The target is an archaeal glutaredoxin: MTKKIKIYTLPWCPHCNSLKEYLKKNKHEFENINVEEDDEAAEDIIERTGQDGFPIIVIDDEVIIGFDANKIEELLNKDK

The starting antibody Fv (heavy chain H: and light chain L:, each numbered sequentially; unprefixed residues are the target's): VH: EVQLQESGTELVKPGASVKISCKASGYTFTNVVFHWVKQRPEQGLEWIGYIDLGDGDTKYNEKFKVKATLTADQSSSTAYMQLNSLTSEDSAVYFCKRSRTPFSRMDYWGQGTTLTVSS VL: DIELTQSPSSLSASLGGKVTITCKASQDVTRVFGWYQHKPGKGPRLLIHYAKFLGPGIPSRFRGSGSGRDYSFSISNLEGGDIATYYCLQVRGSQTFGGGTKLEIK

The predicted pose of the binder on its target:
């Protein structure tokens, strides 16, 4: 079963761009939400997490604040 | 609650250098960012720069590129700022602040370090 | 560099009143935008983040709004404890504070 990855990003943020490049290179499918183009999604994730630091990564129901490749791989391999 | 403890008040002579510290406690995250901010009564608050403990990346306000050097020790969760060639213009309160990412406003601030440069 | 013009530089208001402070950026910035309260002898206190969200433990009489170049902050039902200097902060590129607003309550 492939875990679903959703990322909340700012297009000008270098860590957000590094995250996108990392996910593409490692062939992980993901949904990108540009928080500057979707105010409702931005406000929902900030309210859910209490954080306004991007990127924010959601893997199934687990949240990672900031680009952390080790934590991403840990969650993707959980229950395997 | 996250706490930031800065080094104590410094009295130094013009031309000297000083190194101010900021130690974080209460968490285990490796990817954290420390910022430094200068406060003078007539000039308000000025951002000096940041250091990212995760990858060592630094960024400086151009005004402070020569004046300040930012370093850190991941093992002790401590950030440092060295100020060189001190003049009376460097007399100020210096705050550290910490966030999870460089651009987050969800930050925690130290109590401030008062630096007085006098002959 | 992005400049923030914070207005006014000082305010005097009555207990129970309302004040509004604005910051205008020299170019478009992001809604990752903060408002801080600063009292002598203490570190600044986060009031508003992402232009409109309350910081931890901040009462709803503090309010923020804005996007692009124009950001606004208000305090309703003013209390003596609100005597302080208030700053806005933008983070697109180099980080820039507004010039500050000193609030007195008469």
């Amino acid at each position: 079963m492939t875990k679903k990855i959703k990322i909340y990003t700012l297009p000008w943020c270098p860590h957000c761009n590094s995250l996108k490049e990392y996910l593409k290179k490692n062939k992980h499918e993901f949904e990108n939400i540009n928080v500057e183009e979707d105010d409702e999604a931005a406000e929902d994730i900030i309210e859910r997490t209490g954080q306004d630091g991007f990127p924010i990564i959601v893997i199934d129901d687990e949240v990672i604040i900031g680009f952390d490749a080790n934590k991403i791989e840990e969650l993707l391999n959980k229950d395997k | 609650e996250v706490q930031l403890q800065e080094s104590g008040t410094e009295l130094v002579k013009p031309g000297a250098s000083v190194k101010i510290s900021c130690k974080a406690s209460g968490y285990t995250f490796t990817n954290v960012v420390f910022h430094w901010v200068k406060q003078r009564p007539e000039q308000g608050l000025e951002w000096i720069g940041y250091i990212d403990l995760g990858d060592g990346d630094t960024k400086y306000n151009e005004k402070f590129k020569v004046k300040a050097t930012l370093t850190a020790d991941q093992s002790s969760s401590t950030a440092y700022m060295q100020l060189n060639s001190l003049t009376s213009e460097d007399s100020a309160v210096y705050f550290c602040k910490r966030s999870r990412t460089p651009f987050s406003r969800m930050d925690y601030w130290g109590q401030g370090t008062t630096l007085t440069v006098s002959s | 560099d992005i400049e923030l013009t914070q207005s006014p530089s000082s305010l005097s208001a009555s207990l129970g009143g309302k004040v509004t402070i604005t910051c205008k950026a020299s170019q478009d910035v992001t809604r990752v935008f903060g408002w801080y309260q600063h009292k002598p002898g203490k570190g600044p206190r986060l009031l508003i983040h992402y232009a409109k969200f309350l910081g931890p433990g901040i009462p709803s009489r503090f309010r923020g709004s804005g996007s692009g170049r124009d950001y606004s902050f208000s305090i309703s039902n003013l209390e003596g404890g609100d005597i302080a200097t208030y700053y806005c902060l933008q983070v697109r590129g180099s980080q820039t504070f507004g010039g500050g607003t000193k609030l007195e309550i008469k």

All structures and outcomes here are model predictions, untested by experiment.

The first variant combines H:T101A and L:T30N. H:Thr101 rests against Gly53, while L:Thr30 touches Trp12 and hydrogen-bonds to Glu36. Can these replacements be made without losing predicted binding?

Result: No, binding likely drops sharply. H:Ala101 still meets Gly53, but L:Asn30 only leans on Glu36, without the hydrogen bond or the Trp12 contact. Those losses may be responsible, though neither replacement is tried alone.

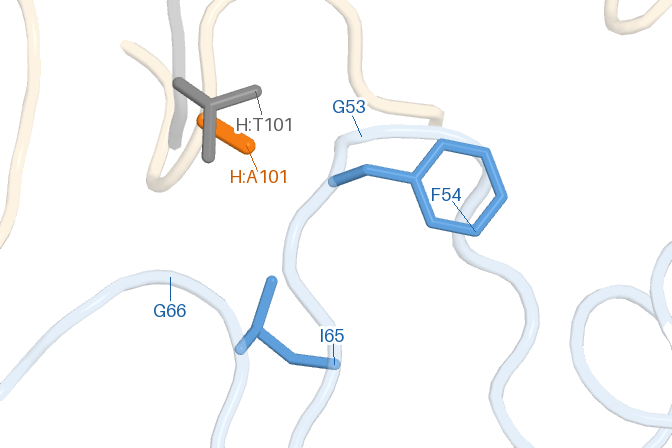
H:T101A near Gly53 and Phe54, with the old side chain gray, the new one orange and target residues blue. Throughout, dashed lines are the polar contacts of just the one model drawn; the description keeps to bonds found in a majority of the models.

H:F103Y and H:M106I alter CDR-H3, where H:Phe103 lies against Trp12 and Cys13, and H:Met106 grazes Gly50, Gln51 and Asp52. Is this variant predicted to bind more weakly or more strongly than the parent sequence?

Result: More strongly, the model predicts, and it becomes the parent sequence. H:Tyr103 keeps both contacts, H:Ile106 settles against Gln51 and Asp52, and L:Val32 reaches Trp12. The compact, branched isoleucine may fit more snugly, but the credit belongs to the pair.

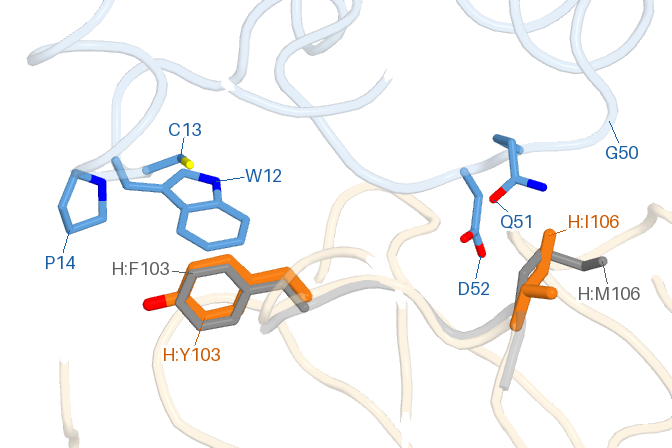
H:F103Y and H:M106I near Trp12, Cys13, Gln51 and Asp52.

In CDR-L3, L:Arg92 lies against Trp12 and forms a salt bridge with Glu36. Does L:R92F disrupt modelled association with the target?

Result: Yes, predicted association is severely disrupted. Phenylalanine retains the Trp12 contact but cannot pair with a carboxylate, which suggests that the charge matters here.

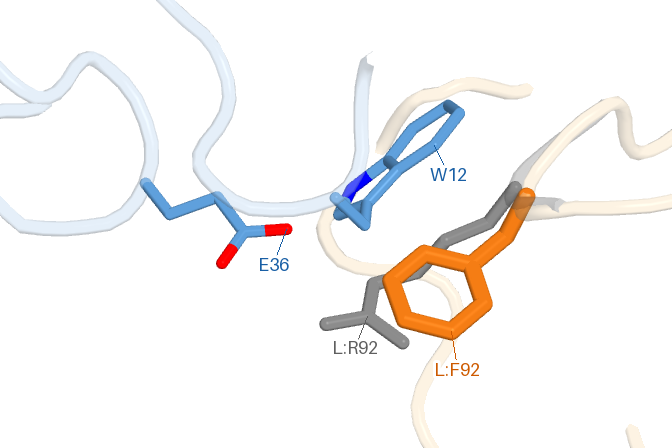
L:R92F beside Trp12 and Glu36.

H:Asp55 in CDR-H2 hydrogen-bonds to His15, and L:Val32 in CDR-L1 touches Trp12. Can H:D55L and L:V32L be introduced without sacrificing predicted binding?

Result: Yes, binding is expected to improve, and both are carried forward. H:Leu55 rests on His15, which now hydrogen-bonds to H:Asp57, and H:Asn31 gains a bond to the Ile65 backbone. L:Leu32 spans Leu10 and Trp12, plausibly covering more hydrophobic surface than valine could.

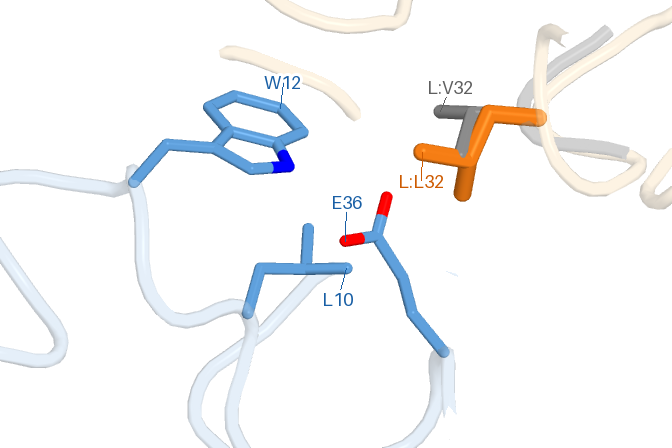
L:V32L near Leu10 and Trp12.

H:Ser104 hydrogen-bonds to Asp52, as L:Thr30 does to Glu36. Would a variant with H:S104R and L:T30N be expected to bind more weakly or more strongly?

Result: Much more weakly, by prediction. Both hydrogen bonds vanish, as do contacts with His15 and Ile65. Despite its complementary charge, H:Arg104 finds no stable partner and may be too long for the site. L:T30N has now appeared in two large declines, though never alone.

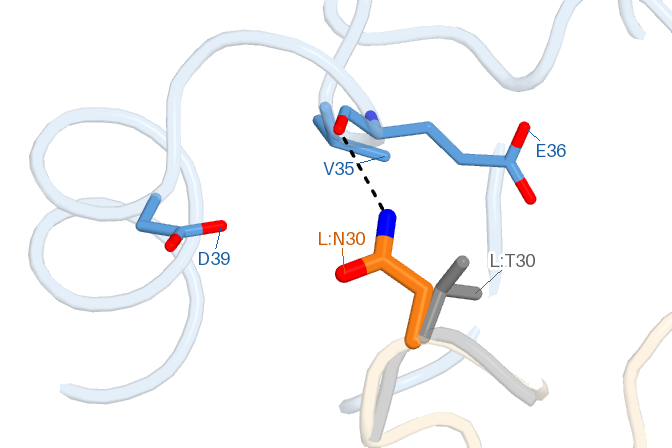
L:T30N near Val35, Glu36 and Asp39.

H:Arg100 lies against Ile65, and H:Ser104 offers its hydroxyl to Asp52. Do H:R100F and H:S104T together disrupt predicted association?

Result: Yes, modelled association weakens. The new residues preserve both interactions, but H:Asn31 loses its bond to Ile65, and H:Arg105 and L:Arg31 lose packing against Asp52 and Asp39, respectively. Added bulk may shift the loops.

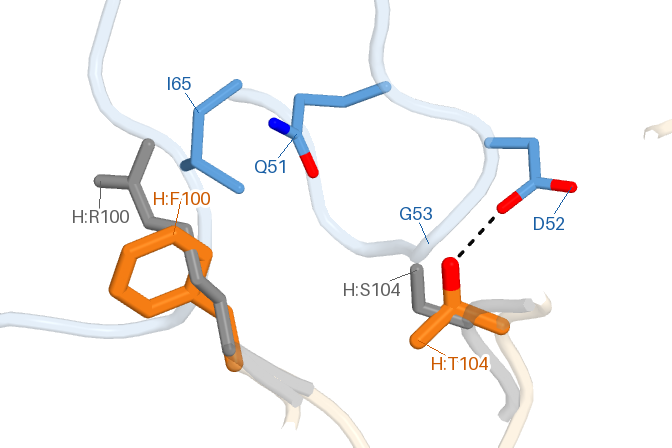
H:S104T and H:R100F near Asp52 and Ile65.

H:Leu55 touches His15. H:Arg105 engages Asp52 through packing, a salt bridge and a backbone hydrogen bond. Can H:L55I and H:R105Y be made without losing modelled binding?

Result: No, binding is predicted to drop. H:Ile55 adds a Pro14 contact, and H:Tyr105 keeps all but the salt bridge. However, H:Ser104, H:Asn31 and H:Asp57 lose their hydrogen bonds to the target, perhaps because the rigid ring unsettles the fit.

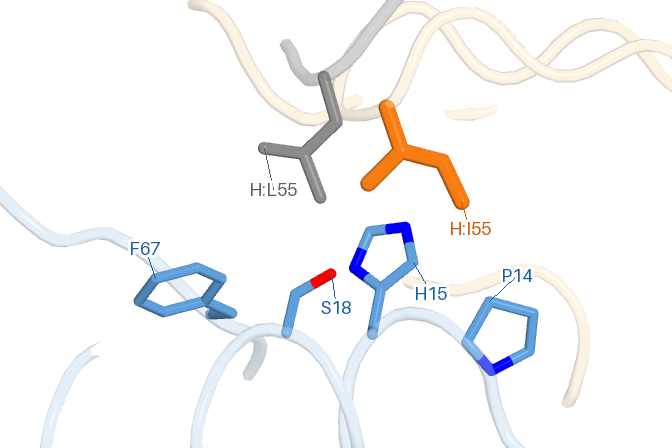
H:L55I near Pro14, His15 and Phe67.

H:R105N replaces the same arginine, with its salt bridge, packing and backbone bond to Asp52. Is this variant predicted to bind more weakly or more strongly than the parent sequence?

Result: More strongly, by the model's estimate, making it the new parent sequence. H:Asn105 keeps only the backbone bond, while L:Tyr50 regains contact with Asp52. The salt bridge appears dispensable, and a smaller side chain may let neighbors settle around the aspartate.

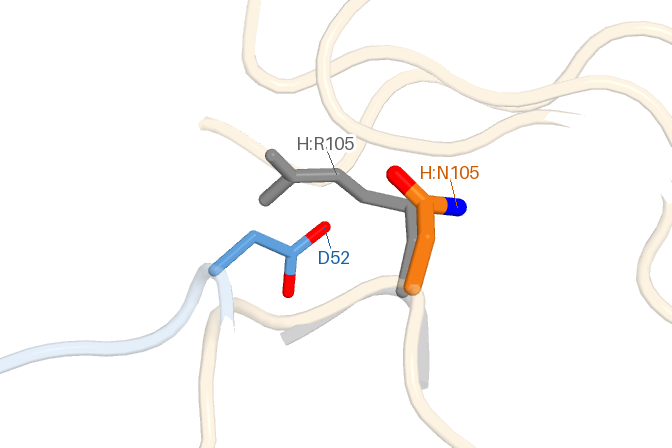
H:R105N beside Asp52.

H:Asn105 now meets Asp52 through its backbone alone. Does H:N105Y disrupt predicted association?

Result: Yes, the computed association is far weaker. Tyrosine keeps the backbone bond and adds packing, but Asp52 loses its H:Ser104 hydrogen bond and its L:Tyr50 contact. That serine bond breaks in both variants with tyrosine here, suggesting that the ring crowds the site.

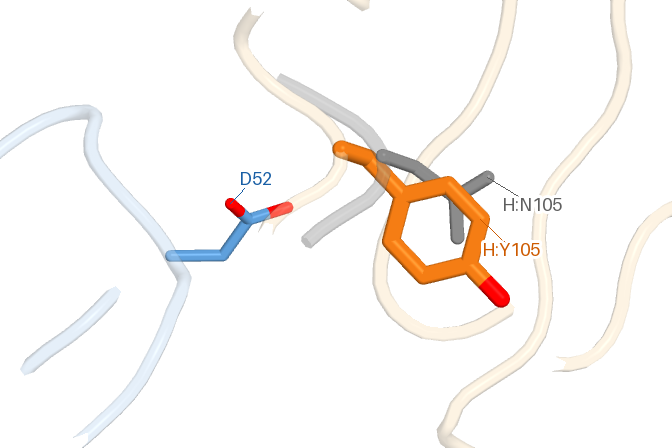
H:N105Y beside Asp52.

H:Arg100 touches Ile65 near the like-charged Lys71, and H:Tyr103 covers Trp12 and Cys13. Can H:R100L and H:Y103F be made without losing predicted binding?

Result: Yes, binding is expected to hold steady, so the parent sequence stays. Both new residues preserve the packing. Removing the charge and the hydroxyl together has no clear net effect, suggesting that nonpolar contact is what these positions mainly supply.

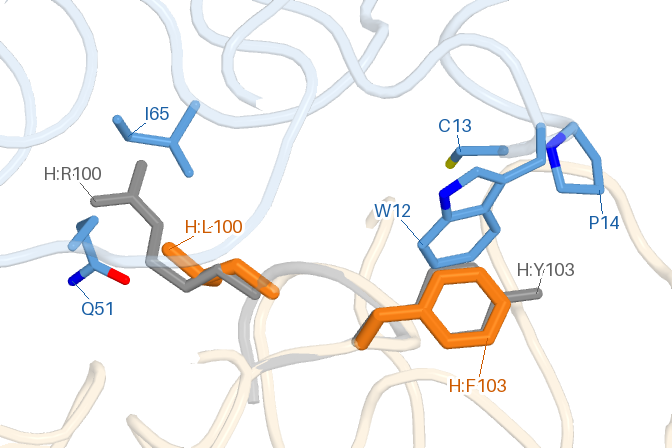
H:Y103F and H:R100L near Trp12, Cys13 and Ile65.

H:Asp57 touches His15 and hydrogen-bonds to it. Would the H:D57E variant be expected to bind more weakly or more strongly?

Result: Probably neither; the predictions are roughly equal, and the replacement is not kept. The longer glutamate merely brushes Pro14, but H:Asp52 forms a hydrogen bond to His15, which may compensate.

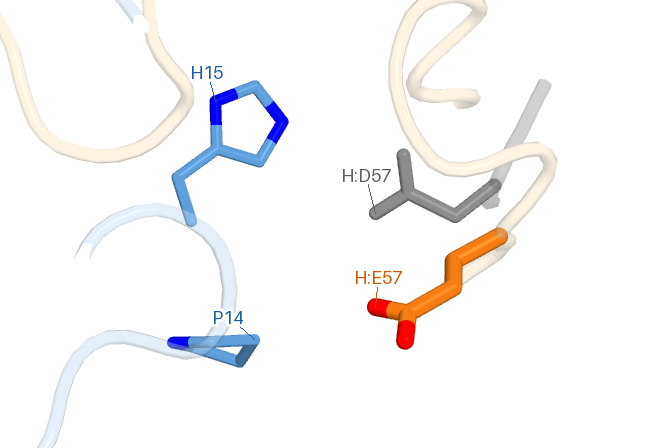
H:D57E near Pro14 and His15.

H:R100K changes the arginine between Ile65 and Lys71. L:H49Y changes a framework histidine that touches and hydrogen-bonds to Asp52. Does the pair disrupt modelled association?

Result: No, predicted association is essentially unaffected, and the parent sequence stands. H:Lys100 still touches Ile65. L:Tyr49 gives up the hydrogen bond but spreads over Ile46, Gly50 and Asp52, possibly an even trade.

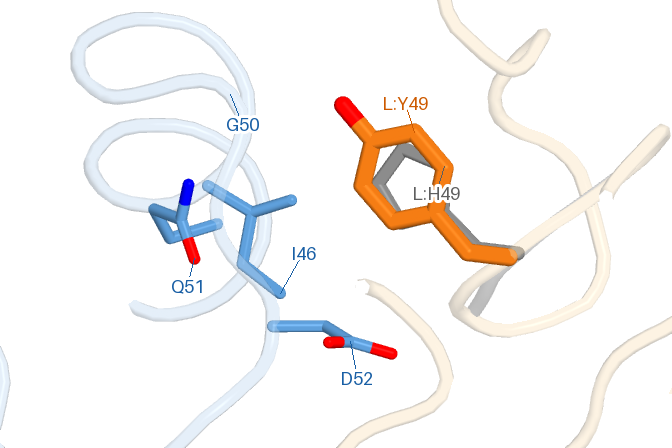
L:H49Y near Ile46, Gly50 and Asp52.

H:Y103I replaces the ring lying against Trp12 and Cys13. Can it be made without losing predicted binding?

Result: Yes, computed binding stays about level, leaving the parent sequence in place. Isoleucine touches Trp12 but not Cys13, so neither an aromatic ring nor the cysteine contact seems essential.

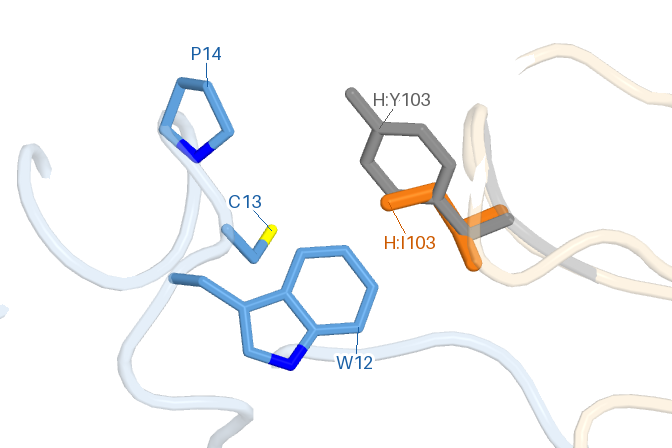
H:Y103I near Trp12 and Cys13.

H:Y103H changes that same ring, while L:R31Q replaces an arginine salt-bridged to Asp39 and Glu43. Is this variant predicted to bind more weakly or more strongly?

Result: Probably neither; modelled binding is similar, and neither replacement is retained. H:His103 keeps the Trp12 contact, and L:Gln31 only skims the two acids. Their salt bridges may contribute little, as is common when water competes for exposed charges.

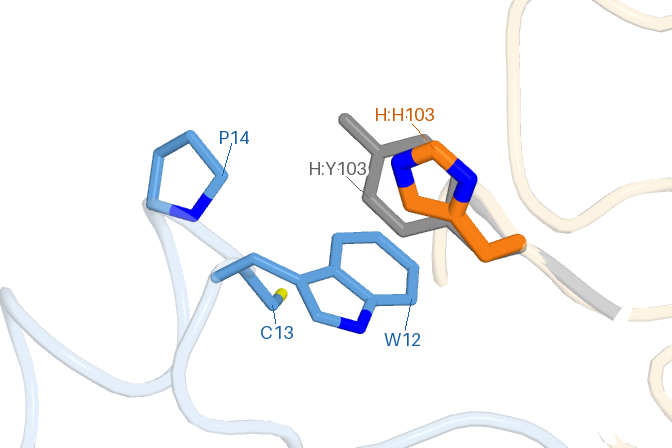
H:Y103H near Trp12 and Cys13.

H:Leu55 rests on His15 and Phe67, and H:Arg100 on Ile65. Do H:L55D and H:R100L disrupt computed association?

Result: No, association is predicted to be about the same, and the parent sequence remains. H:Asp55 hydrogen-bonds to His15 in place of H:Asp57, and H:Leu100 keeps the Ile65 contact. This hints that L:V32L supplied more of the earlier gain than H:D55L, although no variant isolates either.

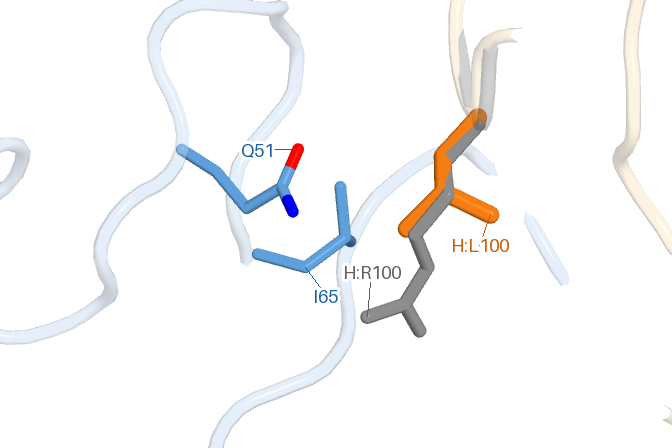
H:R100L near Gln51 and Ile65.

L:His49 hydrogen-bonds to Asp52, and L:Lys52 in CDR-L2 forms a salt bridge with Glu43. Can L:H49Y and L:K52N be made without losing modelled binding?

Result: Yes, binding is expected to hold steady, with no change of parent sequence. L:Tyr49 again covers Ile46, Gly50 and Asp52, while L:Asn52 makes no lasting contact. The Glu43 salt bridge seems expendable, unless broader packing masks its loss.

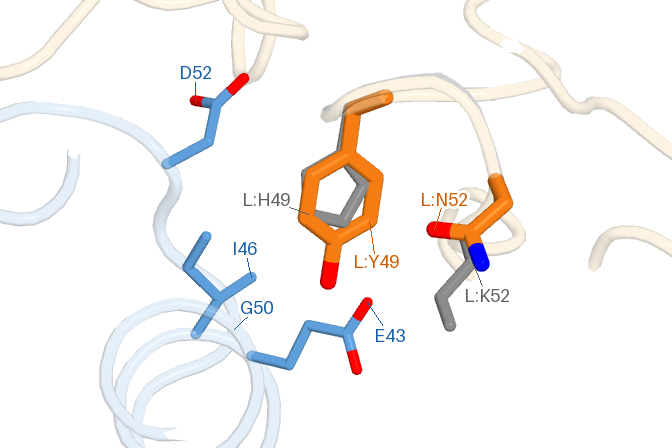
L:H49Y and L:K52N near Glu43, Ile46 and Asp52.

In CDR-H1, H:Phe29 has no consistent target contact, and H:Asn31 hydrogen-bonds to the Ile65 backbone. Would a variant with H:F29Y and H:N31Y be expected to bind more weakly or more strongly?

Result: Probably neither; the predictions are close, and the pair is not adopted. H:Tyr29 makes no stable contact either. H:Tyr31 lies against Asp68, which loses its hydrogen bond to H:Thr30, so new packing may offset the lost polar contacts.

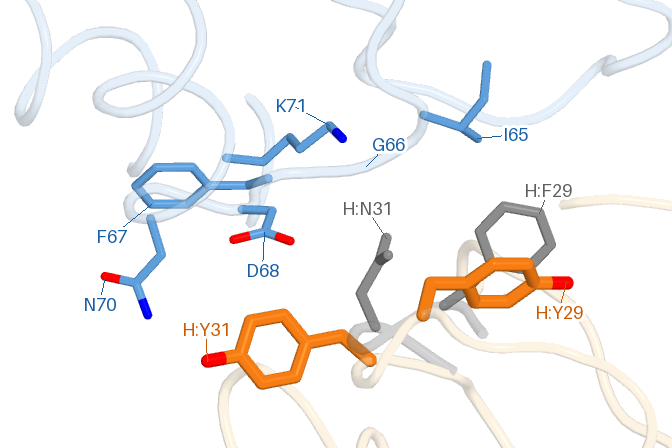
H:N31Y and H:F29Y near Ile65, Phe67 and Asp68.

The best design carries H:D55L, H:F103Y, H:R105N, H:M106I and L:V32L. It has a confidently modelled interface and is predicted to bind far better than the starting antibody.

Its sequence is: VH: EVQLQESGTELVKPGASVKISCKASGYTFTNVVFHWVKQRPEQGLEWIGYIDLGLGDTKYNEKFKVKATLTADQSSSTAYMQLNSLTSEDSAVYFCKRSRTPYSNIDYWGQGTTLTVSS VL: DIELTQSPSSLSASLGGKVTITCKASQDVTRLFGWYQHKPGKGPRLLIHYAKFLGPGIPSRFRGSGSGRDYSFSISNLEGGDIATYYCLQVRGSQTFGGGTKLEIK

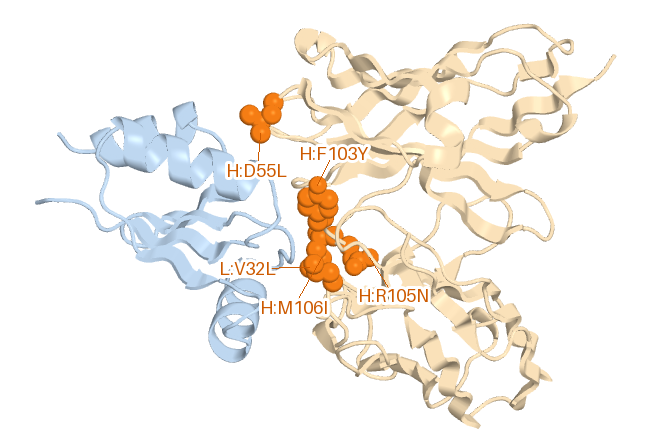
The whole final complex, with the target pale blue, the binder pale orange and side chains that differ from the start as orange spheres.

The predictions favor a binder anchored at two sites on this glutaredoxin. At Leu10, Trp12 and Glu36, they favor an arginine at L:92 that both touches the tryptophan and pairs with the glutamate. They also support leucine at L:32 and a hydrogen-bonding threonine at L:30, though that evidence comes from paired replacements. H:103 covers Trp12 about equally well with tyrosine, phenylalanine, isoleucine or histidine.

At Asp52, they favor small polar residues: serine at H:104 for its hydroxyl and asparagine at H:105, which bonds through its backbone, with isoleucine at H:106 against the neighboring Gln51. Contacts with His15, Ile65, Asp39 and Glu43 appear more adaptable.

The predictions argue most clearly against phenylalanine at L:92 and tyrosine at H:105. Larger residues at H:104 and asparagine at L:30 are also suspect, though never tried alone. Even beside this target's acidic residues, a positive charge seems useful only where it fits.